Nanobody substitutions against Bifidobacterium ferrous iron transport protein A

Our target is ferrous iron transport protein A from Bifidobacterium: MALPRQIPSGARVVVRVIEGVDPADGRTKFRDFVGHVLAWDGRTLELSRDAAANGSRPQQRVSIDADTIATLKPVPERPRVRP

Our starting binder is a 126-residue nanobody: EVQLVESGGGVVQPGGSLRLSCAASGFPIGLYAMRWYRQAAGIERELIASIRLFDITDYVDSVKGRFTISRDNSENTMYLQMNSLRAEDTGLYYCARRDHGGYHINRPPPPAKVYWGQGTLVTVSS

A model of the two together, with the target as the first chain:
């Protein structure tokens, strides 16, 4: 699937990136980032990667070269947690 | 050593077709983002088509529906099929390998590196 020309700021997405090739088995390695789009210019995706739900990792800014993106898909917002 | 050699350029009448080839050596072509650019006299090099991992393709609007990028990983060769050629398609056509900057967390990615071929000339004239 070709990458879209426009992605709205604030959209929540999962982005699967190519991490590299495993030297032990020759298979392509992937890594997924889930977060909200900050900017998309067709070359670089700026993503506000969601903090881990359990608090172990804070929100991160991830800058992703478009050529490393294998898939990009919209995902629903997290359910709201009640006090 | 990375090398890219274009071929298949020539003189063709408007409405004609050409198929350009880009033979790659020194790397497996299927593992990299590959691109075709063209350069008309006095103008900056223009990206016209790209093929990324999993054969995801993209084209500039001026060539959509007329040009097709593809590759044959077993021959380590990329192609550009050009149909319905117009005078404005005249120029020097380059294949390129773009080494992506990957991703970076809380920092900008490094600049991408681009490896260029020598170019093959396409002339569309009556």
């Amino acid at each position: 699937m070709a990458l879209p020309r426009q992605i709205p700021s604030g959209a929540r997405v999962v982005v699967r990136v190519i991490e590299g090739v495993d030297p032990a088995d020759g298979r392509t390695k992937f890594r997924d980032f889930v977060g909200h789009v900050l900017a998309w210019d067709g070359r670089t995706l700026e993503l506000s990667r969601d903090a881990a739900a359990n608090g172990s990792r804070p929100q991160q800014r991830v800058s992703i070269d478009a050529d490393t993106i294998a898939t990009l898909k919209p995902v629903p917002e997290r359910p709201r947690v009640r006090p | 050593e990375v090398q890219l050699v274009e071929s298949g350029g020539g003189v063709v009448q408007p409405g004609g077709s050409l198929r350009l080839s880009c033979a790659a050596s020194g790397f497996p072509i299927g593992l990299y983002a590959m691109r075709w650019y063209r350069q008309a006299a006095g103008i900056e090099r223009e990206l016209i088509a790209s093929i990324r991992l999993f054969d995801i393709t993209d084209y500039v609007d001026s060539v959509k529906g007329r040009f097709t990028i593809s590759r044959d990983n077993s021959e380590n060769t990329m192609y550009l099929q050009m149909n319905s050629l117009r005078a404005e398609d005249t120029g020097l056509y380059y294949c390129a390998r773009r080494d992506h900057g990957g991703y970076h967390i809380n920092r900008p990615p490094p600049p991408a590196k681009v490896y260029w071929g020598q170019g093959t000339l396409v002339t569309v004239s009556s």

The site centres on the target's strand from Gln60 to Asp65 and the short helix carrying Asp67. The binder's CDR3 loop runs along that strand, CDR1 faces the helix, and CDR2 reaches the target's N-terminus and a nonpolar patch around Ile18 and Phe30. I number each chain sequentially, without an antibody scheme. Every structure here, like every gain, loss or tie, is computed rather than measured. Each design is built on the current lead and compared with it.

Design 1. We begin in CDR2 with L53M and I56L. Binder Leu53 rests against target Ile18, and binder Ile56 against target Met1 and Ala2. Were the binder to take on both, the predicted result would be better binding, so this becomes the current lead. Met53 stays on target Ile18, Leu56 only grazes target Met1 and Ile69, and binder Asp61 gains a salt bridge to target Arg5. That bridge may help, but I can't credit either substitution alone.

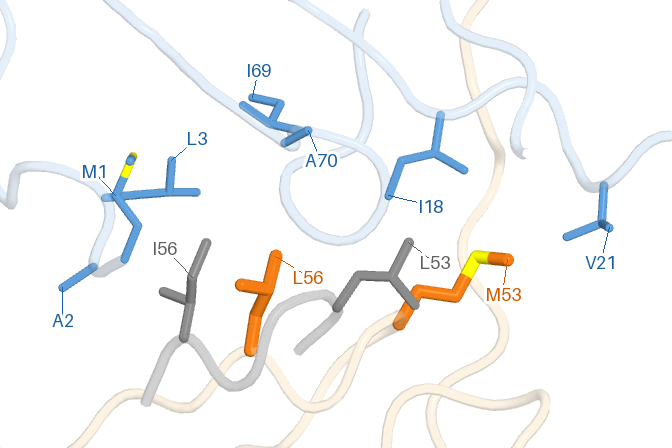
L53M and I56L, with old side chains gray, new ones orange and target residues, including Met1, Ile18 and Ile69, blue. In every panel, a dashed line is a polar contact in that particular model; the text goes by what most predictions agree on, which may be fewer bonds.

Design 2. F54D replaces a CDR2 ring that lies against target Ile18, Thr28 and Phe30. If it is introduced, the computed verdict for binding is impairment, and the lead stands. The binder cannot be placed reliably, so I can only infer that a charge is costly on this largely nonpolar patch.

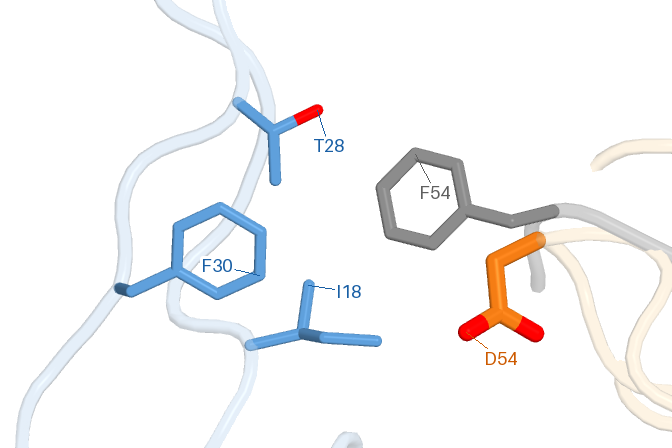
F54D, laid onto the earlier design's pose, beside target Ile18, Thr28 and Phe30.

Design 3. P109S changes a CDR3 proline that touches target Ser63. I'd call it neutral for predicted binding, and we keep proline. The new serine hydrogen-bonds to the backbone of target Ser63, perhaps trading one modest contact for another.

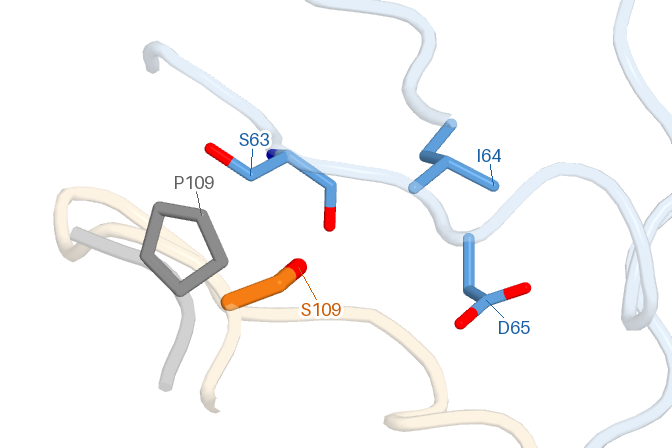
P109S beside target Ser63, Ile64 and Asp65.

Design 4. F54L returns to the binder's ring on target Ile18, Thr28 and Phe30. Note that this substitution improves predicted affinity, so we carry it forward. Leucine touches the same residues, which leaves the gain unexplained, though a smaller nonpolar side chain may fit more comfortably.

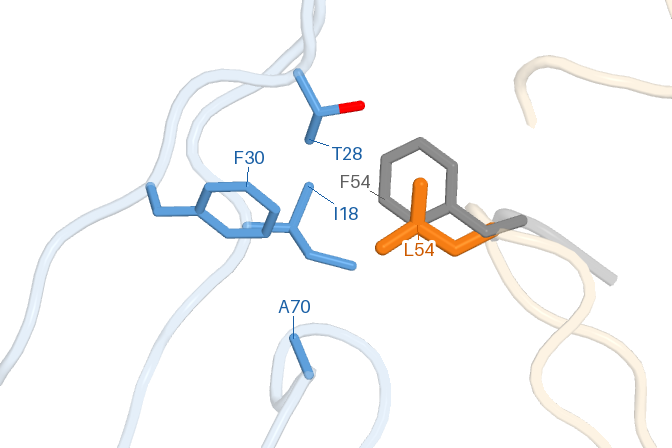
F54L among target Ile18, Thr28, Phe30 and Ala70.

Design 5. Next come R52K and T57S in CDR2. Binder Arg52 leans on target Asp67 and hydrogen-bonds to the target backbone at Ala66, Asp67 and Ile69, while binder Thr57 brushes target Met1 and Ala2. The modelled complex is likely looser than with the current lead. Lys52 keeps those contacts except the Asp67 backbone bond, Ser57 makes no lasting contact, and binder Leu54 leaves target Ile18. Lysine may imitate arginine's broad fan of hydrogen-bond donors imperfectly, although either substitution could be responsible.

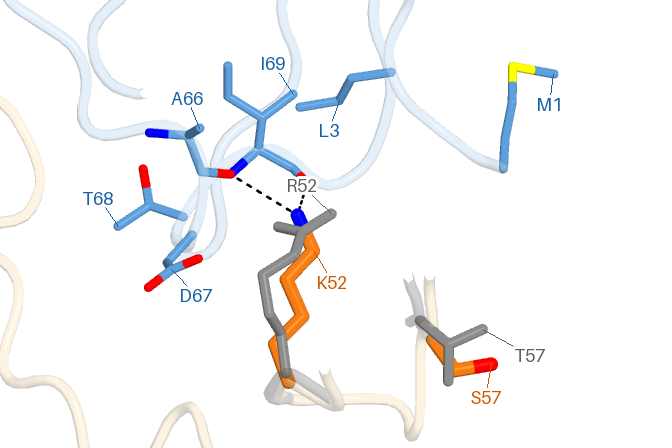
R52K and T57S with target Met1, Ala66, Asp67 and Ile69.

Design 6. R52P alone replaces that arginine, with its bonds around the end of the target helix. Were the binder to adopt it, we would expect a large loss of binding. Pro52 still touches target Asp67, and binder Leu54 picks up target Ala70. Proline donates no hydrogen bonds, however, which probably explains much of the loss.

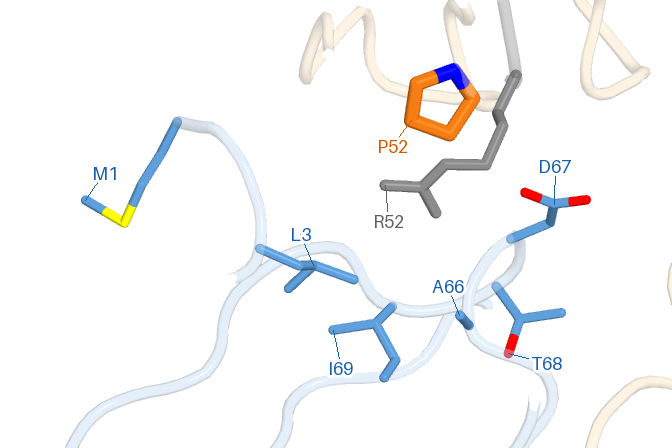
R52P facing target Ala66, Asp67 and Ile69.

Design 7. Y103V shrinks a CDR3 tyrosine that contacts target Val17, Glu19, Arg31, Phe33, Val62 and Ile64, hydrogen-bonding to the glutamate and arginine. If valine is introduced, the predicted verdict is essentially no change, and tyrosine stays. Val103 retains only target Val17, Phe33 and Ile64. I infer that this nonpolar core matters more than the hydrogen bonds, which must compete with water.

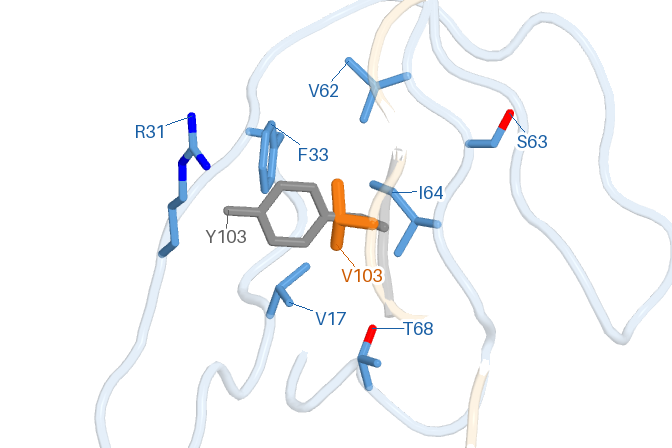
Y103V with target Val17, Arg31, Phe33 and Ile64.

Design 8. R52S puts serine where the binder's arginine bonds to the target backbone at Ala66, Asp67 and Ile69. I'd call it a heavy loser for predicted binding. Ser52 holds no stable contact, presumably because it is too short. Binder Leu54 gains target Ala70, and binder Lys64 no longer sits near the like charge of target Arg5, but these shifts don't compensate.

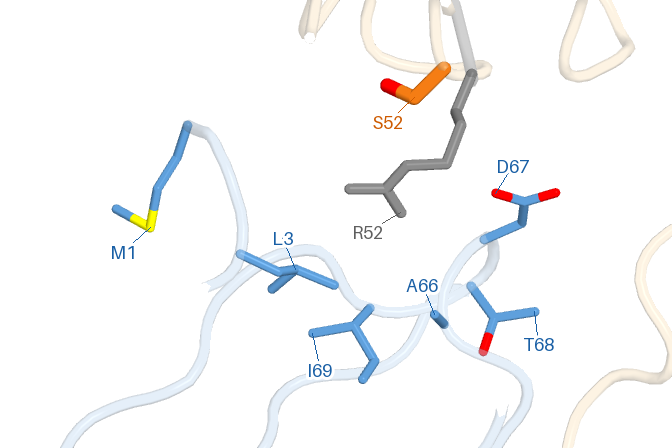
R52S facing target Ala66, Asp67 and Ile69.

Design 9. Y59P alters a CDR2 tyrosine that only skims target Arg5. Note that it weakens computed affinity. Pro59 has no persistent partner, although binder Asp58 gains a hydrogen bond to the backbone of target Leu3. The contacts don't explain the loss; proline may disturb the binder's own strand.

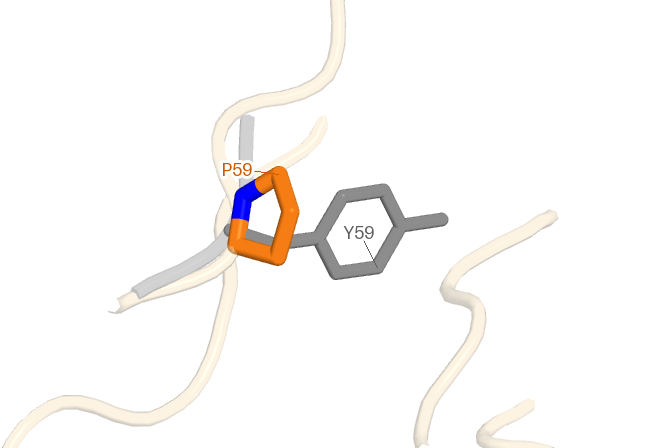
Y59P, with no target residue near enough to be drawn.

Design 10. L54R and L56Q come together. Binder Leu54 sits on target Ile18, Thr28 and Phe30, while binder Leu56 lightly meets target Met1, Ile69 and Ala70. The complex is predicted to be far looser than with the current lead, and no trustworthy arrangement emerges. As with aspartate, charge at position 54 may suit the patch poorly, though the glutamine could contribute.

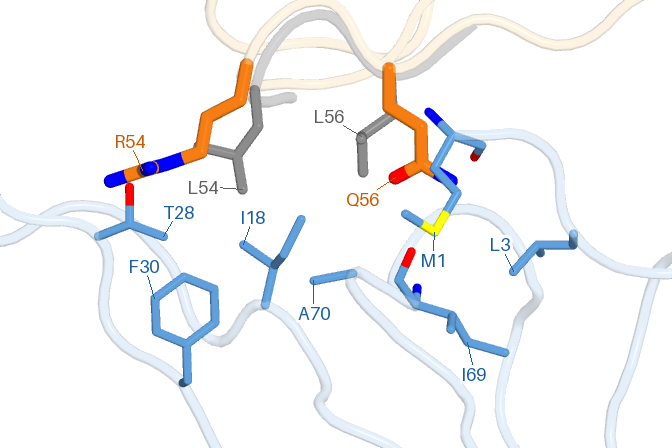
L54R and L56Q, laid onto the earlier design's pose, near target Met1, Ile18, Phe30 and Ile69.

Design 11. G102L adds a side chain to a CDR3 glycine that pairs, backbone to backbone, with target Asp65. Were the binder to take it on, modelled binding would fall sharply. The pairing survives, but binder Arg52 loses its bond to the target's Asp67 backbone, and binder Arg35 comes near the like charge of target Arg43. Added bulk may nudge the whole binder out of position.

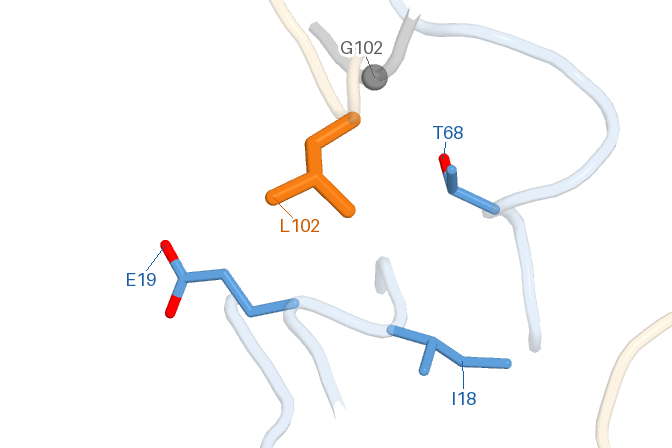
G102L near target Ile18, Glu19 and Thr68.

Design 12. Now we pair M53F with I105Q. Binder Met53 touches target Ile18, and CDR3's Ile105 lies on target Gln60 and Val62. If both are introduced, the computed verdict is severe impairment. Phe53 keeps target Ile18, but binder Leu54 loses it, while Gln105 hydrogen-bonds to target Gln60 and gives up target Val62. Lost nonpolar packing at either place could be the cause.

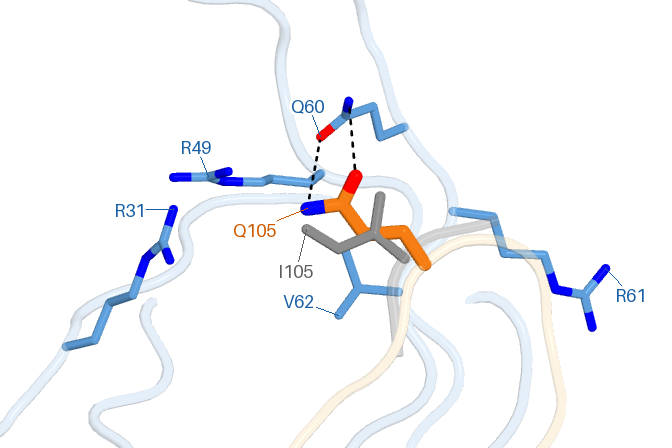
I105Q beside target Gln60, Arg61 and Val62.

Design 13. D58I accompanies G102L. CDR2's Asp58 grazes target Ala2, and binder Gly102 pairs with target Asp65. I'd call the combination a loser by a wide predicted margin. Ile58 has no settled contact, while Leu102 keeps the pairing and touches target Thr68. Binder Leu56 settles on target Ala70, but target Asp67 loses its backbone bond with binder Arg52 and its contact with binder His100. G102L does similar harm alone, so it may well suffice here.

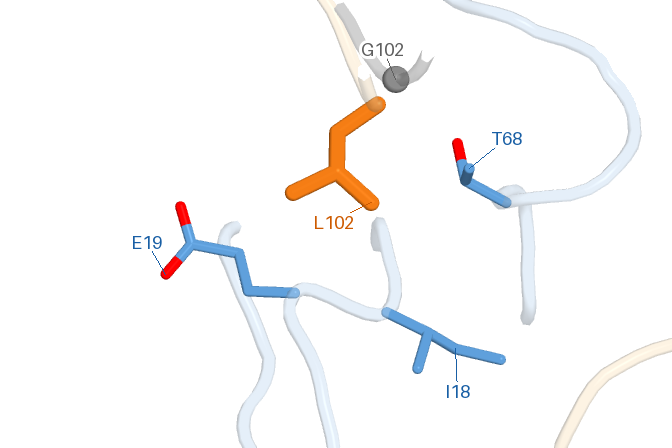
G102L with target Ile18, Glu19 and Thr68.

Design 14. G102K puts lysine at the same binder glycine opposite target Asp65. Note that expected affinity weakens. Lys102 keeps the backbone pairing and adds packing and hydrogen bonds with target Glu19 and Thr68. Yet binder Arg52 trades the target's Asp67 backbone for that of Met1, and binder Arg35 again approaches target Arg43. The new contacts seem to repay only part of the cost of bulk.

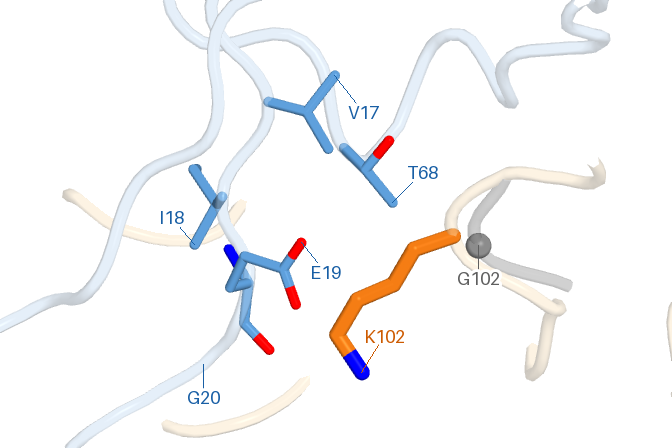
G102K near target Val17, Glu19 and Thr68.

Design 15. A33L and R98G both face the target's acidic residues. CDR1's Ala33 touches target Asp67, and CDR3's Arg98 forms salt bridges with target Asp65 and Asp67. The computed complex is likely much looser than with the current lead. Its geometry is too uncertain to read, but lost charge pairing, crowding by leucine, or both are plausible causes.

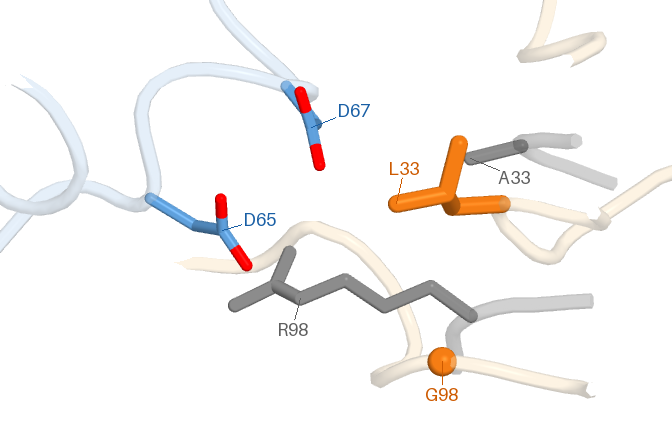
A33L and R98G opposite target Asp65 and Asp67.

Design 16. R52L and T57I replace the binder's arginine on the target helix and its threonine near target Met1 and Ala2. Were the binder to carry both, the predicted result would be a large loss. Leu52 touches target Asp67 without hydrogen bonds, and Ile57 finds no steady partner. Binder Leu54 gains target Ala70, while binder Arg98 nears the like-charged target Arg43. Given the other position 52 designs, I suspect the missing backbone bonds.

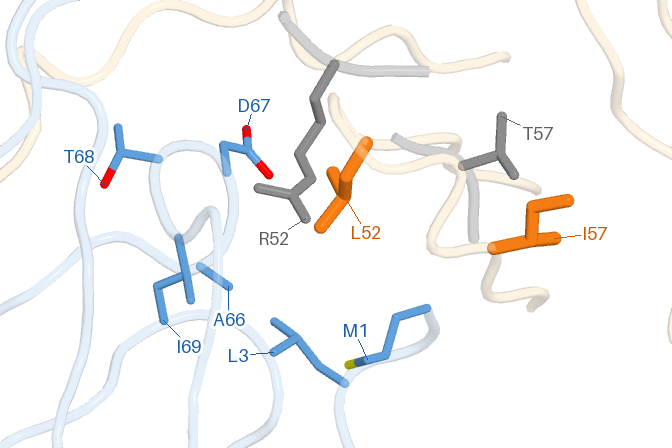
R52L and T57I with target Met1, Ala66, Asp67 and Ile69.

Design 17. G101T changes a CDR3 glycine whose backbone hydrogen-bonds to target Asp65. If it is introduced, the predicted verdict is a large improvement, giving us a new lead. Thr101 keeps that bond and adds one from its hydroxyl to the same aspartate, although binder His100 loses touch with target Asp67. The added bond, perhaps helped by a less flexible loop, probably accounts for the gain.

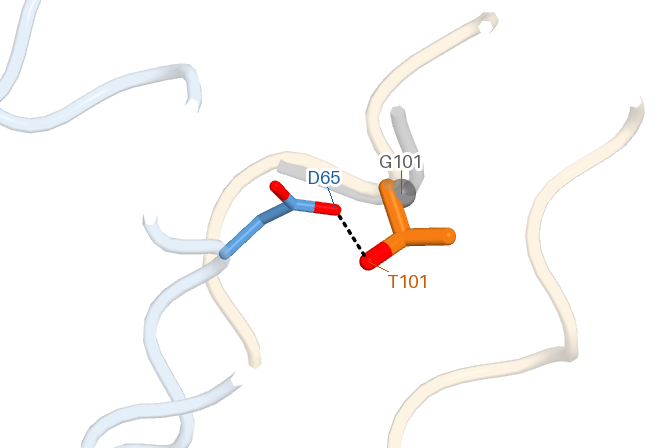
G101T beside target Asp65.

Design 18. I105F enlarges the binder's isoleucine on target Gln60 and Val62. I'd call it neutral for modelled binding, so isoleucine stays. Phe105 keeps both partners and adds target Phe33. Binder Asp58 gains a salt bridge to target Arg5 and the binder's Arg107 backbone bonds to target Ser63, while binder Asn106 slips off target Gln60. Isoleucine apparently supplies enough nonpolar surface already.

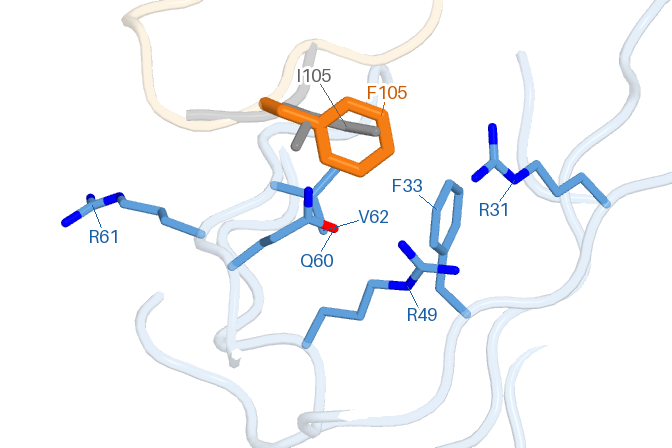
I105F among target Phe33, Gln60 and Val62.

The best overall is design 17, which carries L53M, F54L, I56L and G101T. It has a confidently modelled interface and is predicted to bind far better than the start.

Here is its sequence: EVQLVESGGGVVQPGGSLRLSCAASGFPIGLYAMRWYRQAAGIERELIASIRMLDLTDYVDSVKGRFTISRDNSENTMYLQMNSLRAEDTGLYYCARRDHTGYHINRPPPPAKVYWGQGTLVTVSS

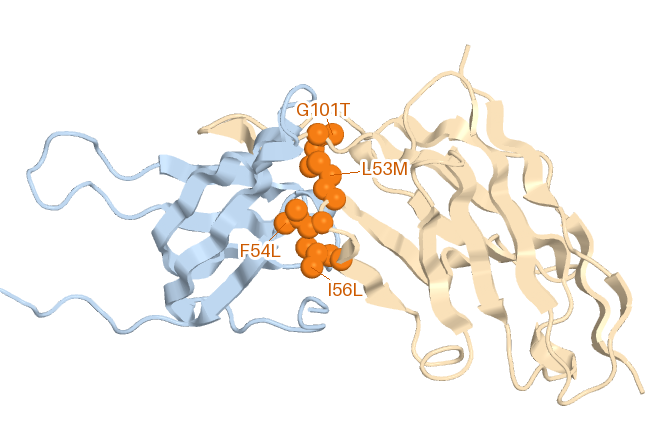
The whole final complex, with the target pale blue, the binder pale orange and the side chains that differ from the start as orange spheres.

So what does this target want? Around its Asp65 and Asp67, the predictions favor hydrogen-bond donors and positive charge. That means threonine at binder position 101 and arginine at 52, long enough to reach the target backbone. Binder Arg35 and Arg98 supply salt bridges there, though neither is tested alone.

On either side, the predictions favor nonpolar side chains: leucine at binder position 54 against target Ile18 and Phe30, tyrosine or valine at binder 103, and isoleucine or phenylalanine at binder 105. Methionine at 53 and leucine at 56 are favored as a pair, and glycine at 102 where CDR3 pairs with the target strand. In the binder, the predictions argue against replacing Arg52, putting charge at 54, proline at 59 or bulk at 102, even when that bulk brings new contacts.